An acidic protein surface poses a chemical problem: its carboxylates are comfortable in water, and a binder that covers them has to replace what the water provides. The target here, a DUF2294 domain-containing protein from Oscillatoriales, offers such a patch at the end of a helix, beside loops with exposed backbone and small hydrophobic side chains. The binder is a 114-residue nanobody. All structures and binding outcomes here are computational estimates, and none has been measured.

Target: MDMPATKLTRQQLEQIFSQRIQQLYHSRVGHQPDRVSCQLFDNKLAIVLENAISRPVQLLAENDRSNLAQQVRLNVDAALKPELVQIVEDVLGVEALDLLTDTSIETGRTGIIAVLAVAPTDRDTTFVPPVKLETVSADGDR

Starting nanobody: DVQLQESGGGLVQAGGSLRLSCAASGSISSFYNSGWWRQAPGKEREFVARIFMSGKTRLADSVKGRFTISIDSAENTLALQMNRLKPEDTAVYYCFANSDDSYWGQGTQVTVSS

The predicted pose of the binder on its target:
């Protein structure tokens, strides 16, 4: 009988969120944020994405089209929100009640606050269920 | 300790339906979430469906529109209704439930013949 892994560190959470968010941005926008920072506190999760602005939006802002750049950014943020909610819920195993986002074109950062139904535990909540290493261990990682 | 027991698996032709059930020894509605994973031979386990305490559901993209997850509070069971089954749905299906601890069933085989 396998017990779940020990509690996740802040750095482990950042790695998991970074992988999933970068994959989302690459697949939907064609651009990946450089770094993802996150922190749990109470029933909330804060996430900051560095270099989250795609080249088309940067080009618009650089060419005195700030209003259009903002409109594009707002619509992209809104389009990604449902999938960001799914990532938060999948990684933490708790329901997200609200997800608040804003993006600074000037600095390339996106800030995200997720409000959670309960404070998550400090255990591994990944989708991969535990596997007993009894008869079926074909790969090195289960 | 909560124990989970799956039932309802079996052999079905492509296009058919099956209903899986998961009986829990404790109150299934008290978990933060519960749901189903599956594992096909030679592949890693994959997420199928989840239901939160609030009743909000999430299904994997590969099963959206075909599968439905629900809780029957009176019978204290979690159910997975699987419609329009495909050979790719062939797998062992595992029930799970999460609170401060995670609980898993032993699995039930679903085989979809072409």
């Amino acid at each position: 009988m396998d017990m779940p892994a020990t509690k996740l560190t802040r750095q482990q959470l950042e790695q998991i969120f970074s992988q999933r968010i970068q994959q989302l941005y690459h697949s939907r926008v064609g651009h990946q944020p450089d770094r993802v920072s996150c922190q749990l506190f109470d029933n909330k999760l804060a996430i900051v994405l560095e270099n989250a602005i795609s080249r088309p939006v940067q080009l618009l802002a650089e060419n005195d089209r700030s209003n259009l750049a903002q409109q594009v950014r707002l619509n992209v943020d809104a389009a990604l929100k449902p999938e960001l909610v799914q990532i938060v819920e999948d990684v933490l195993g708790v329901e997200a009640l609200d997800l608040l986002t804003d993006t600074s074109i000037e600095t390339g950062r996106t800030g995200i606050i997720a409000v959670l139904a309960v404070a998550p535990t400090d255990r591994d909540t990944t989708f991969v269920p535990p596997v007993k290493l009894e008869t079926v261990s074909a790969d090195g990682d289960r | 300790d909560v124990q989970l027991q799956e039932s309802g698996g079996g052999l079905v032709q492509a296009g058919g339906s099956l209903r899986l059930s998961c009986a829990a020894s404790g109150s299934i509605s008290s978990f933060y979430n519960s749901g189903w994973w599956r594992q096909a031979p030679g592949k890693e386990r994959e997420f199928v469906a989840r239901i939160f305490m609030s009743g909000k559901t999430r299904l994997a993209d590969s099963v959206k529109g075909r599968f439905t997850i629900s809780i029957d509070s009176a019978e204290n069971t979690l159910a997975l209704q699987m419609n329009r089954l495909k050979p790719e749905d062939t797998a062992v299906y595992y029930c799970f439930a999460n609170s401060d601890d995670s609980y898993w069933g032993q699995g039930t085989q679903v085989t979809v013949s072409s």

Numbering runs sequentially along each chain rather than following an antibody scheme. Target residues are labelled as such, and all others are the binder's.

At the start, R50, K56 and R58 in the CDR2 loop form salt bridges with target E89 and D90, while F52 lies against target E89, V94 and E95. Each round is compared with the baseline, the best design so far.

## Round 1: S99→N

How does S99→N in CDR3 affect the binder?

Prediction: It probably outperforms the baseline.

Neither serine nor asparagine holds a steady contact with the target. The pose shifts, however, and R50 gains a salt bridge with target E89, so the benefit may be indirect. N99 joins the baseline.

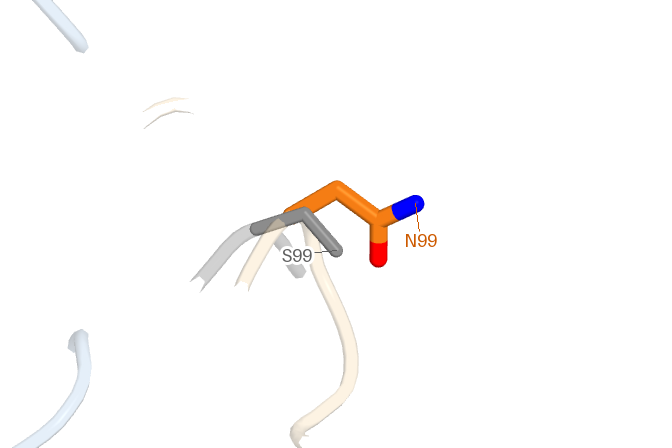
S99→N, with the old side chain gray and the new one orange; target residues, blue in these close-ups, are too distant to appear here. Here and below, any dashes link polar atoms that lie close in one sampled model; the text goes by what most predictions agree on, which may be fewer bonds.

## Round 2: Y32→M

Would the Y32→M variant outcompete the baseline?

Prediction: No, it would plausibly lose by a wide margin.

In CDR1, the tyrosine rests against target V118. Methionine only grazes it, and the pose moves. A thin, flexible chain seems a poor replacement for a broad ring here, so Y32 stays.

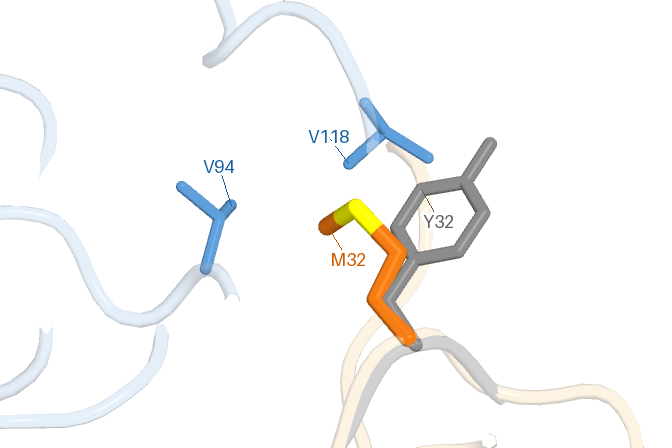
Y32→M beside target V94 and V118.

## Round 3: K56→S

Where does K56→S land relative to the baseline?

Prediction: Far below it.

The lysine pairs with target E89 and lies along target E95. With serine, no reliable pose emerges. It may simply be too short to engage either glutamate, and K56 is kept.

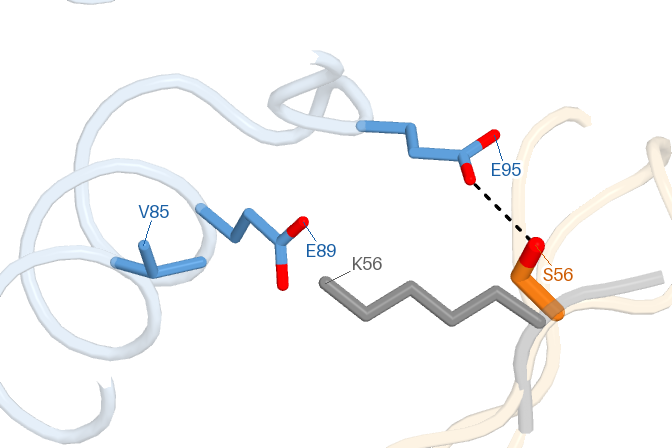
K56→S with target V85, E89 and E95.

## Round 4: N98→F

What happens to binding with N98→F in CDR3?

Prediction: It likely goes up.

The asparagine has no steady partner, whereas phenylalanine settles against target G93. Glycine leaves its backbone exposed, which probably suits a flat ring. As the pose adjusts, D100 gains hydrogen bonds and packing with target T121, while W37 loses contact with target F127. F98 is carried forward.

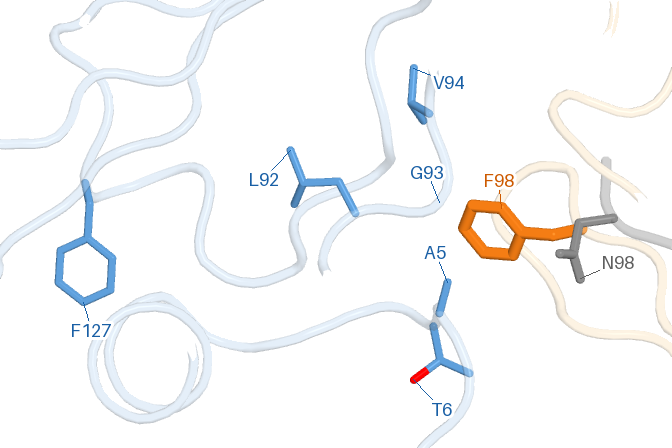
N98→F near target T6, G93, V94 and F127.

## Round 5: K56→N

Does K56→N improve binding, or is it a liability?

Prediction: Neither; it looks neutral.

Asparagine gives up the salt bridge with target E89, but stays against target E95 and adds a hydrogen bond to it. In the shifted pose, R58 leaves target Q86 and takes over from R50 in pairing with target E89. A positive charge at 56 therefore seems replaceable, though the baseline keeps lysine.

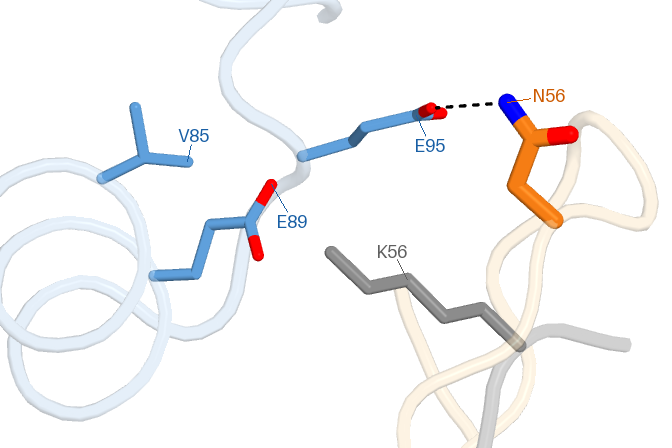
K56→N with target V85, E89 and E95.

## Round 6: F52→N, S54→N, D100→K

Would F52→N, S54→N and D100→K together loosen the binder's grip?

Prediction: Yes, it is expected to loosen sharply.

The set removes the ring lying on target E89, V94 and E95, alters a hydrogen-bond partner of target E95, and reverses the charge facing target T121. No dependable pose remains, and no single substitution can be blamed. All are dropped.

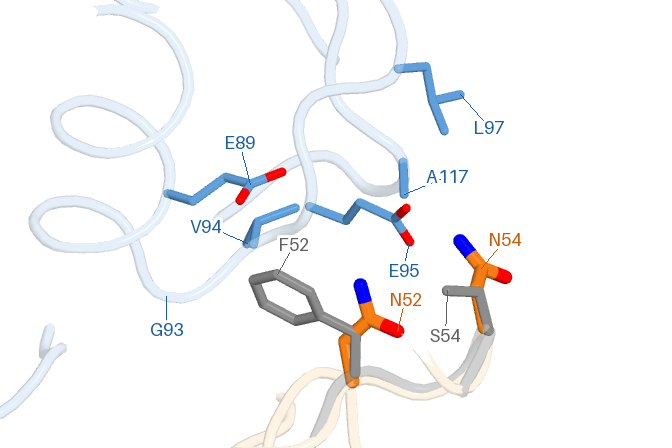
F52→N and S54→N near target E89, V94 and E95.

## Round 7: F52→K, R58→L, F98→L

How do F52→K, R58→L and F98→L affect the binder?

Prediction: The variant probably falls far short of the baseline.

Two rings go, along with the arginine that engages target Q86 and D90, and the complex has no convincing arrangement. A new lysine near the acids evidently cannot make up for the combined losses. The baseline stands.

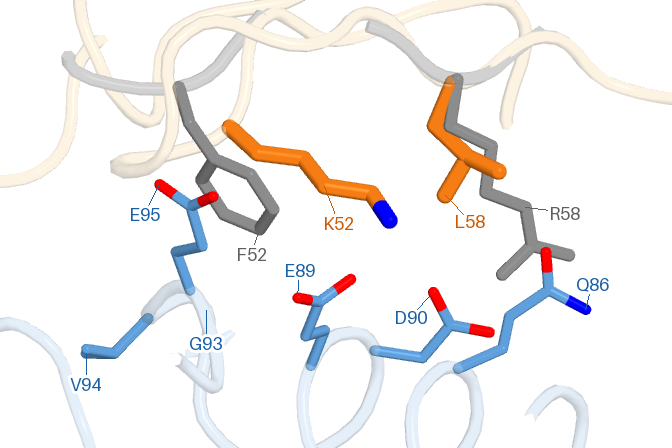
F52→K and R58→L near target Q86, E89, D90 and E95.

## Round 8: F52→Y, S54→I, S102→R

Would a variant with F52→Y, S54→I and S102→R outcompete the baseline?

Prediction: No, it would plausibly lose badly.

Tyrosine keeps the ring but adds a hydroxyl, isoleucine cannot supply serine's hydrogen bond to target E95, and arginine adds bulk where S102 just brushes target A5. Any of these could explain why no clear pose is found. None is kept.

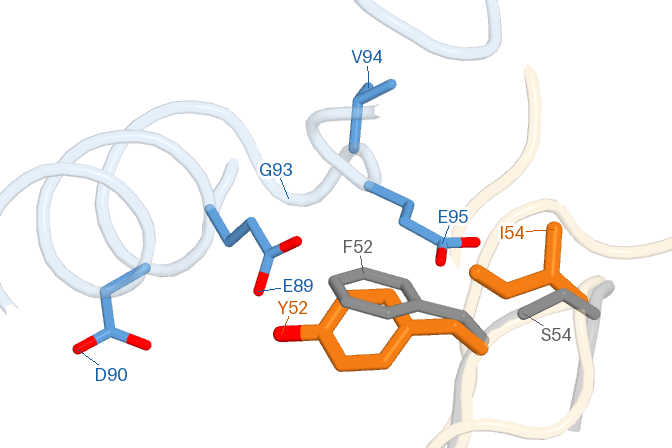
F52→Y and S54→I near target E89, V94 and E95.

## Round 9: F52→I, F96→S, D101→E

Where does the combination of F52→I, F96→S and D101→E land?

Prediction: Far below the baseline.

The binder finds no credible placement, and the set is discarded. Of the original residues, only F52 steadily touches the target, which makes its loss a suspect. The two CDR3 substitutions could also disturb the binder's own shape.

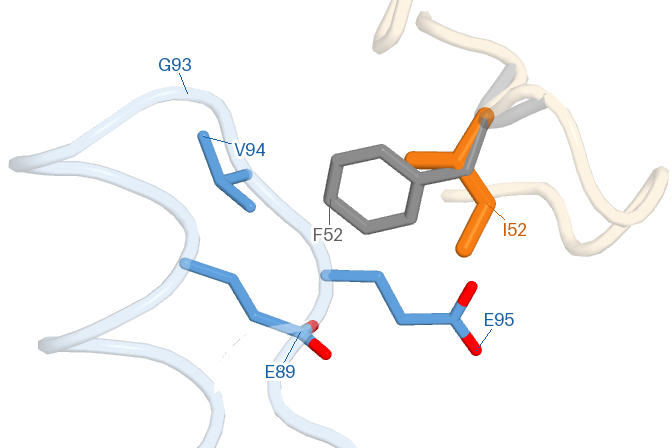
F52→I near target E89, G93, V94 and E95.

## Round 10: R58→L

What happens to binding with R58→L alone?

Prediction: It likely drops steeply.

Arginine hydrogen-bonds to target Q86, packs against it and forms a salt bridge with target D90. Leucine yields no trustworthy pose, perhaps because it puts hydrocarbon against polar groups without offering them a partner. R58 remains.

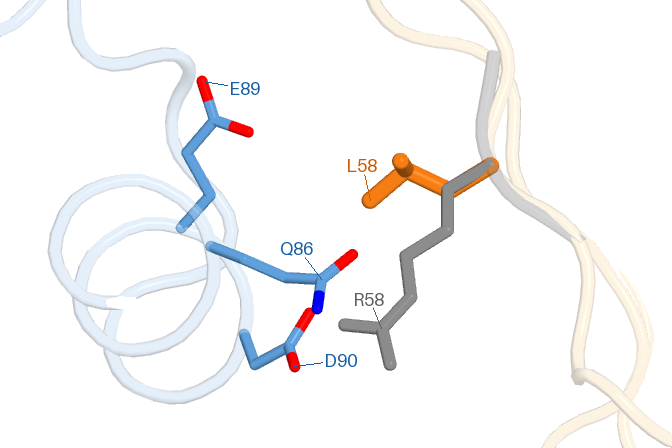
R58→L facing target Q86, E89 and D90.

## Round 11: K56→M

Does K56→M improve binding, or is it a liability?

Prediction: It is a likely liability.

Methionine keeps the packing on target E95 but loses the bridge to target E89, and the arginines rearrange as they do with asparagine. Unlike asparagine, it adds no hydrogen bond. Position 56 seems to need both reach and polarity, so lysine stays.

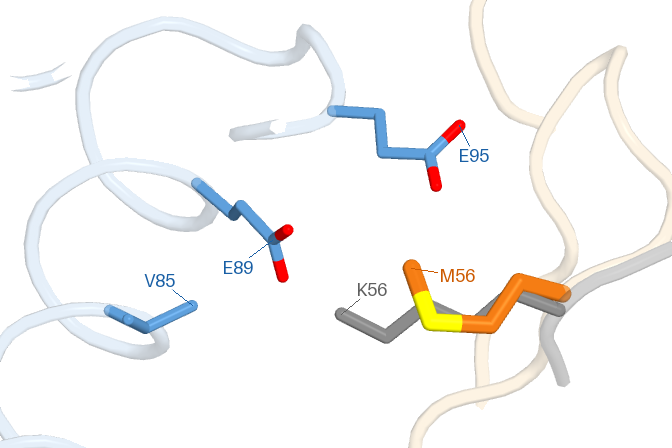
K56→M with target V85, E89 and E95.

## Round 12: F52→Q

Would F52→Q by itself loosen the binder's grip?

Prediction: Yes, a severe loosening is expected.

Replacing this one ring is enough to leave the pose unresolved. Phenylalanine probably supplies a broad surface for target V94 and the carbon stems of target E89 and E95, which flexible, polar glutamine cannot match. F52 is retained.

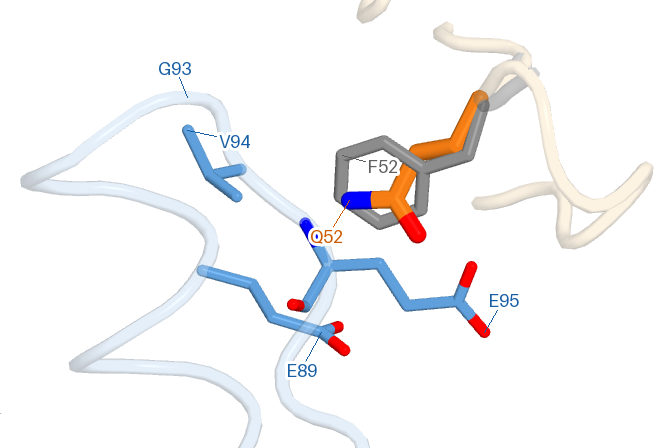
F52→Q near target E89, G93, V94 and E95.

## Round 13: N33→Q, F96→I, S102→M

How do N33→Q, F96→I and S102→M affect the binder?

Prediction: The variant probably matches the baseline.

Glutamine preserves the CDR1 hydrogen bond to the backbone of target G93, and all three new side chains gather against target F127 as the pose shifts. The contacts do not explain why this extra packing brings no gain. The baseline is unchanged.

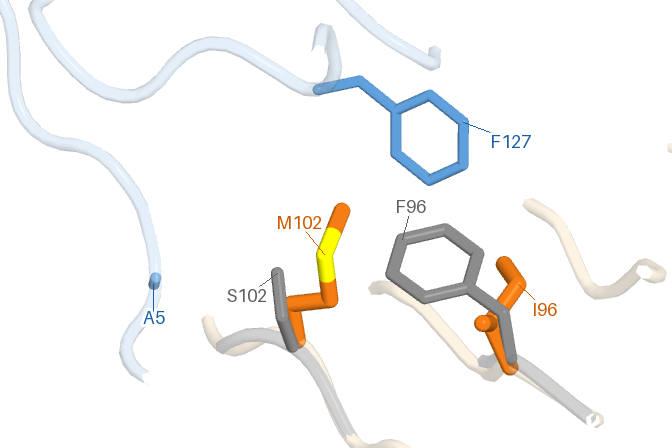
S102→M and F96→I with target A5 and F127.

## Round 14: R58→T

Would the R58→T variant outcompete the baseline?

Prediction: Plausibly not; they look evenly matched.

Threonine loses the salt bridge to target D90 and only skims target Q86 in a shifted pose. The arginine's bonds thus look dispensable, and leucine's trouble may lie in its nonpolar bulk, which a small hydroxyl-bearing residue avoids. R58 stays.

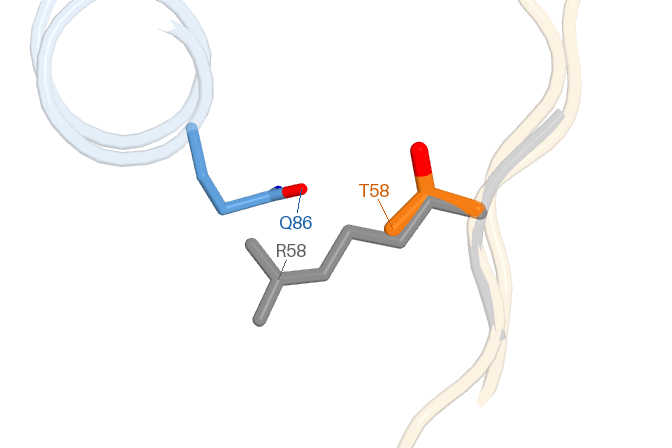
R58→T beside target Q86.

## Round 15: Y32→W, N33→Q, M53→R

Where does the variant with Y32→W, N33→Q and M53→R land?

Prediction: Above the baseline.

Tyrosine at this stage covers target V94 and V118, and the larger tryptophan extends to target P120. Q33 keeps the hydrogen bond to target G93's backbone, while R53 grazes target V118 where methionine had no steady contact.

The shifted pose also brings framework W37 and F47 onto target M3 and M1, and F98 onto target P4, although D100 loses part of its hold on target T121. Broader hydrophobic packing may explain the gain, but no one substitution can claim it. All three enter the baseline.

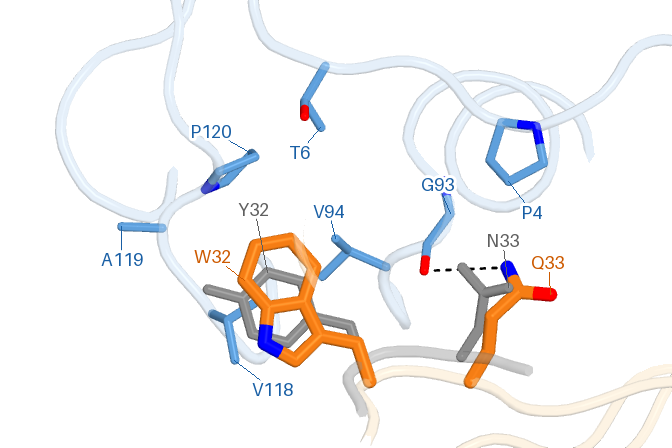
Y32→W and N33→Q near target G93, V94, V118 and P120.

## Round 16: S54→G, D100→G, D101→S

What happens to binding with S54→G, D100→G and D101→S?

Prediction: It likely goes down.

In the current baseline, S54 hydrogen-bonds to target E95, D100 to target T6 and T121, and D101 pairs with target K7. The smaller replacements lose all these bonds, and packing on target M1, M3 and P4 disappears too. The losses probably add up, and the set is rejected.

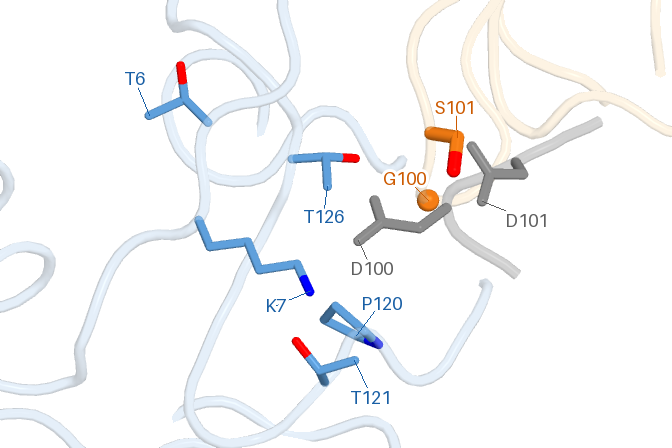
D100→G and D101→S near target T6, K7 and T121.

## Round 17: F96→Q

Does F96→Q improve binding, or is it a liability?

Prediction: It looks like a major liability.

F96 now rests on target P4, a natural pairing of aromatic ring and proline. Glutamine makes no steady contact, and the binder adopts a different pose. Hydrophobic character here may help hold the arrangement together, so F96 is kept.

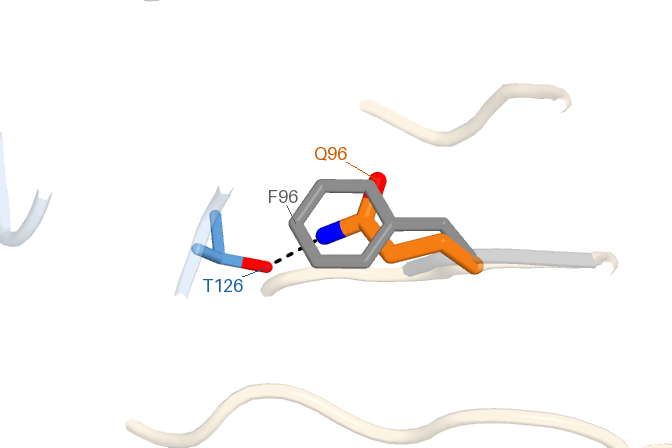
F96→Q with target T126.

## Round 18: F96→D, F98→N, D100→E

Would F96→D, F98→N and D100→E together loosen the binder's grip?

Prediction: Yes, it is expected to loosen greatly.

D96 loses target P4. N98 trades packing on target P4, T6 and G93 for a hydrogen bond to that glycine's backbone, while Q33 loses its own bond there. E100 keeps only a backbone hydrogen bond with target T6, and the framework slips off target M1 and M3. One new bond seemingly cannot repay so many losses, and the baseline stands.

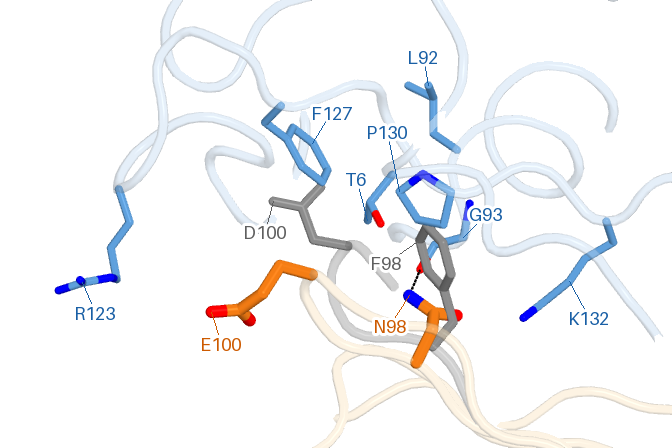
F98→N and D100→E near target T6, L92 and G93.

## What this target wants

The best design comes from round 15 and carries Y32→W, N33→Q, M53→R, N98→F and S99→N. Its modelled interface is confident, and it is predicted to bind far better than the start.

Final nanobody: DVQLQESGGGLVQAGGSLRLSCAASGSISSFWQSGWWRQAPGKEREFVARIFRSGKTRLADSVKGRFTISIDSAENTLALQMNRLKPEDTAVYYCFAFNDDSYWGQGTQVTVSS

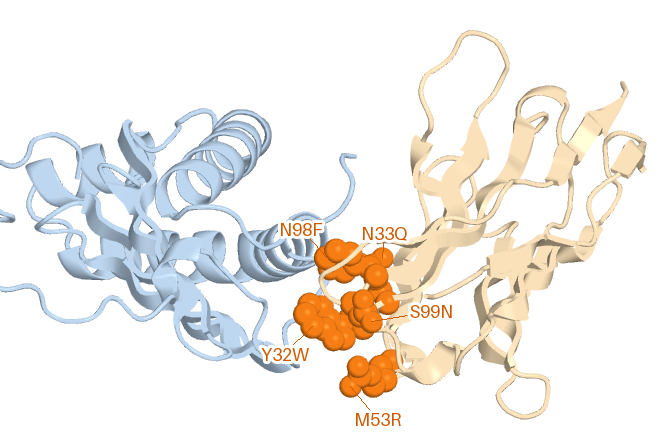
The final complex, with the target pale blue, the binder pale orange and the side chains that differ from the start as orange spheres.

The predictions favor aromatic rings on the target's loops: F52 across target E89, V94 and E95, a large ring at 32 over target V94 and V118, F98 on target G93, and F96 on target P4 in the final pose.

Around those rings, they favor polar partners. R50 pairs with target E89 and D90, while position 56 suits lysine or asparagine and position 58 arginine or threonine. Asparagine or glutamine at 33 bonds to target G93's backbone, and N99 seems to help indirectly. S54, D100 and D101 appear worth keeping for target E95, T6, T121 and K7, though they are only tested in combinations.

The predictions argue against trading these rings for polar or slender side chains, shortening 56 to serine, or placing nonpolar residues at 56 or 58, where the binder faces the acidic helix.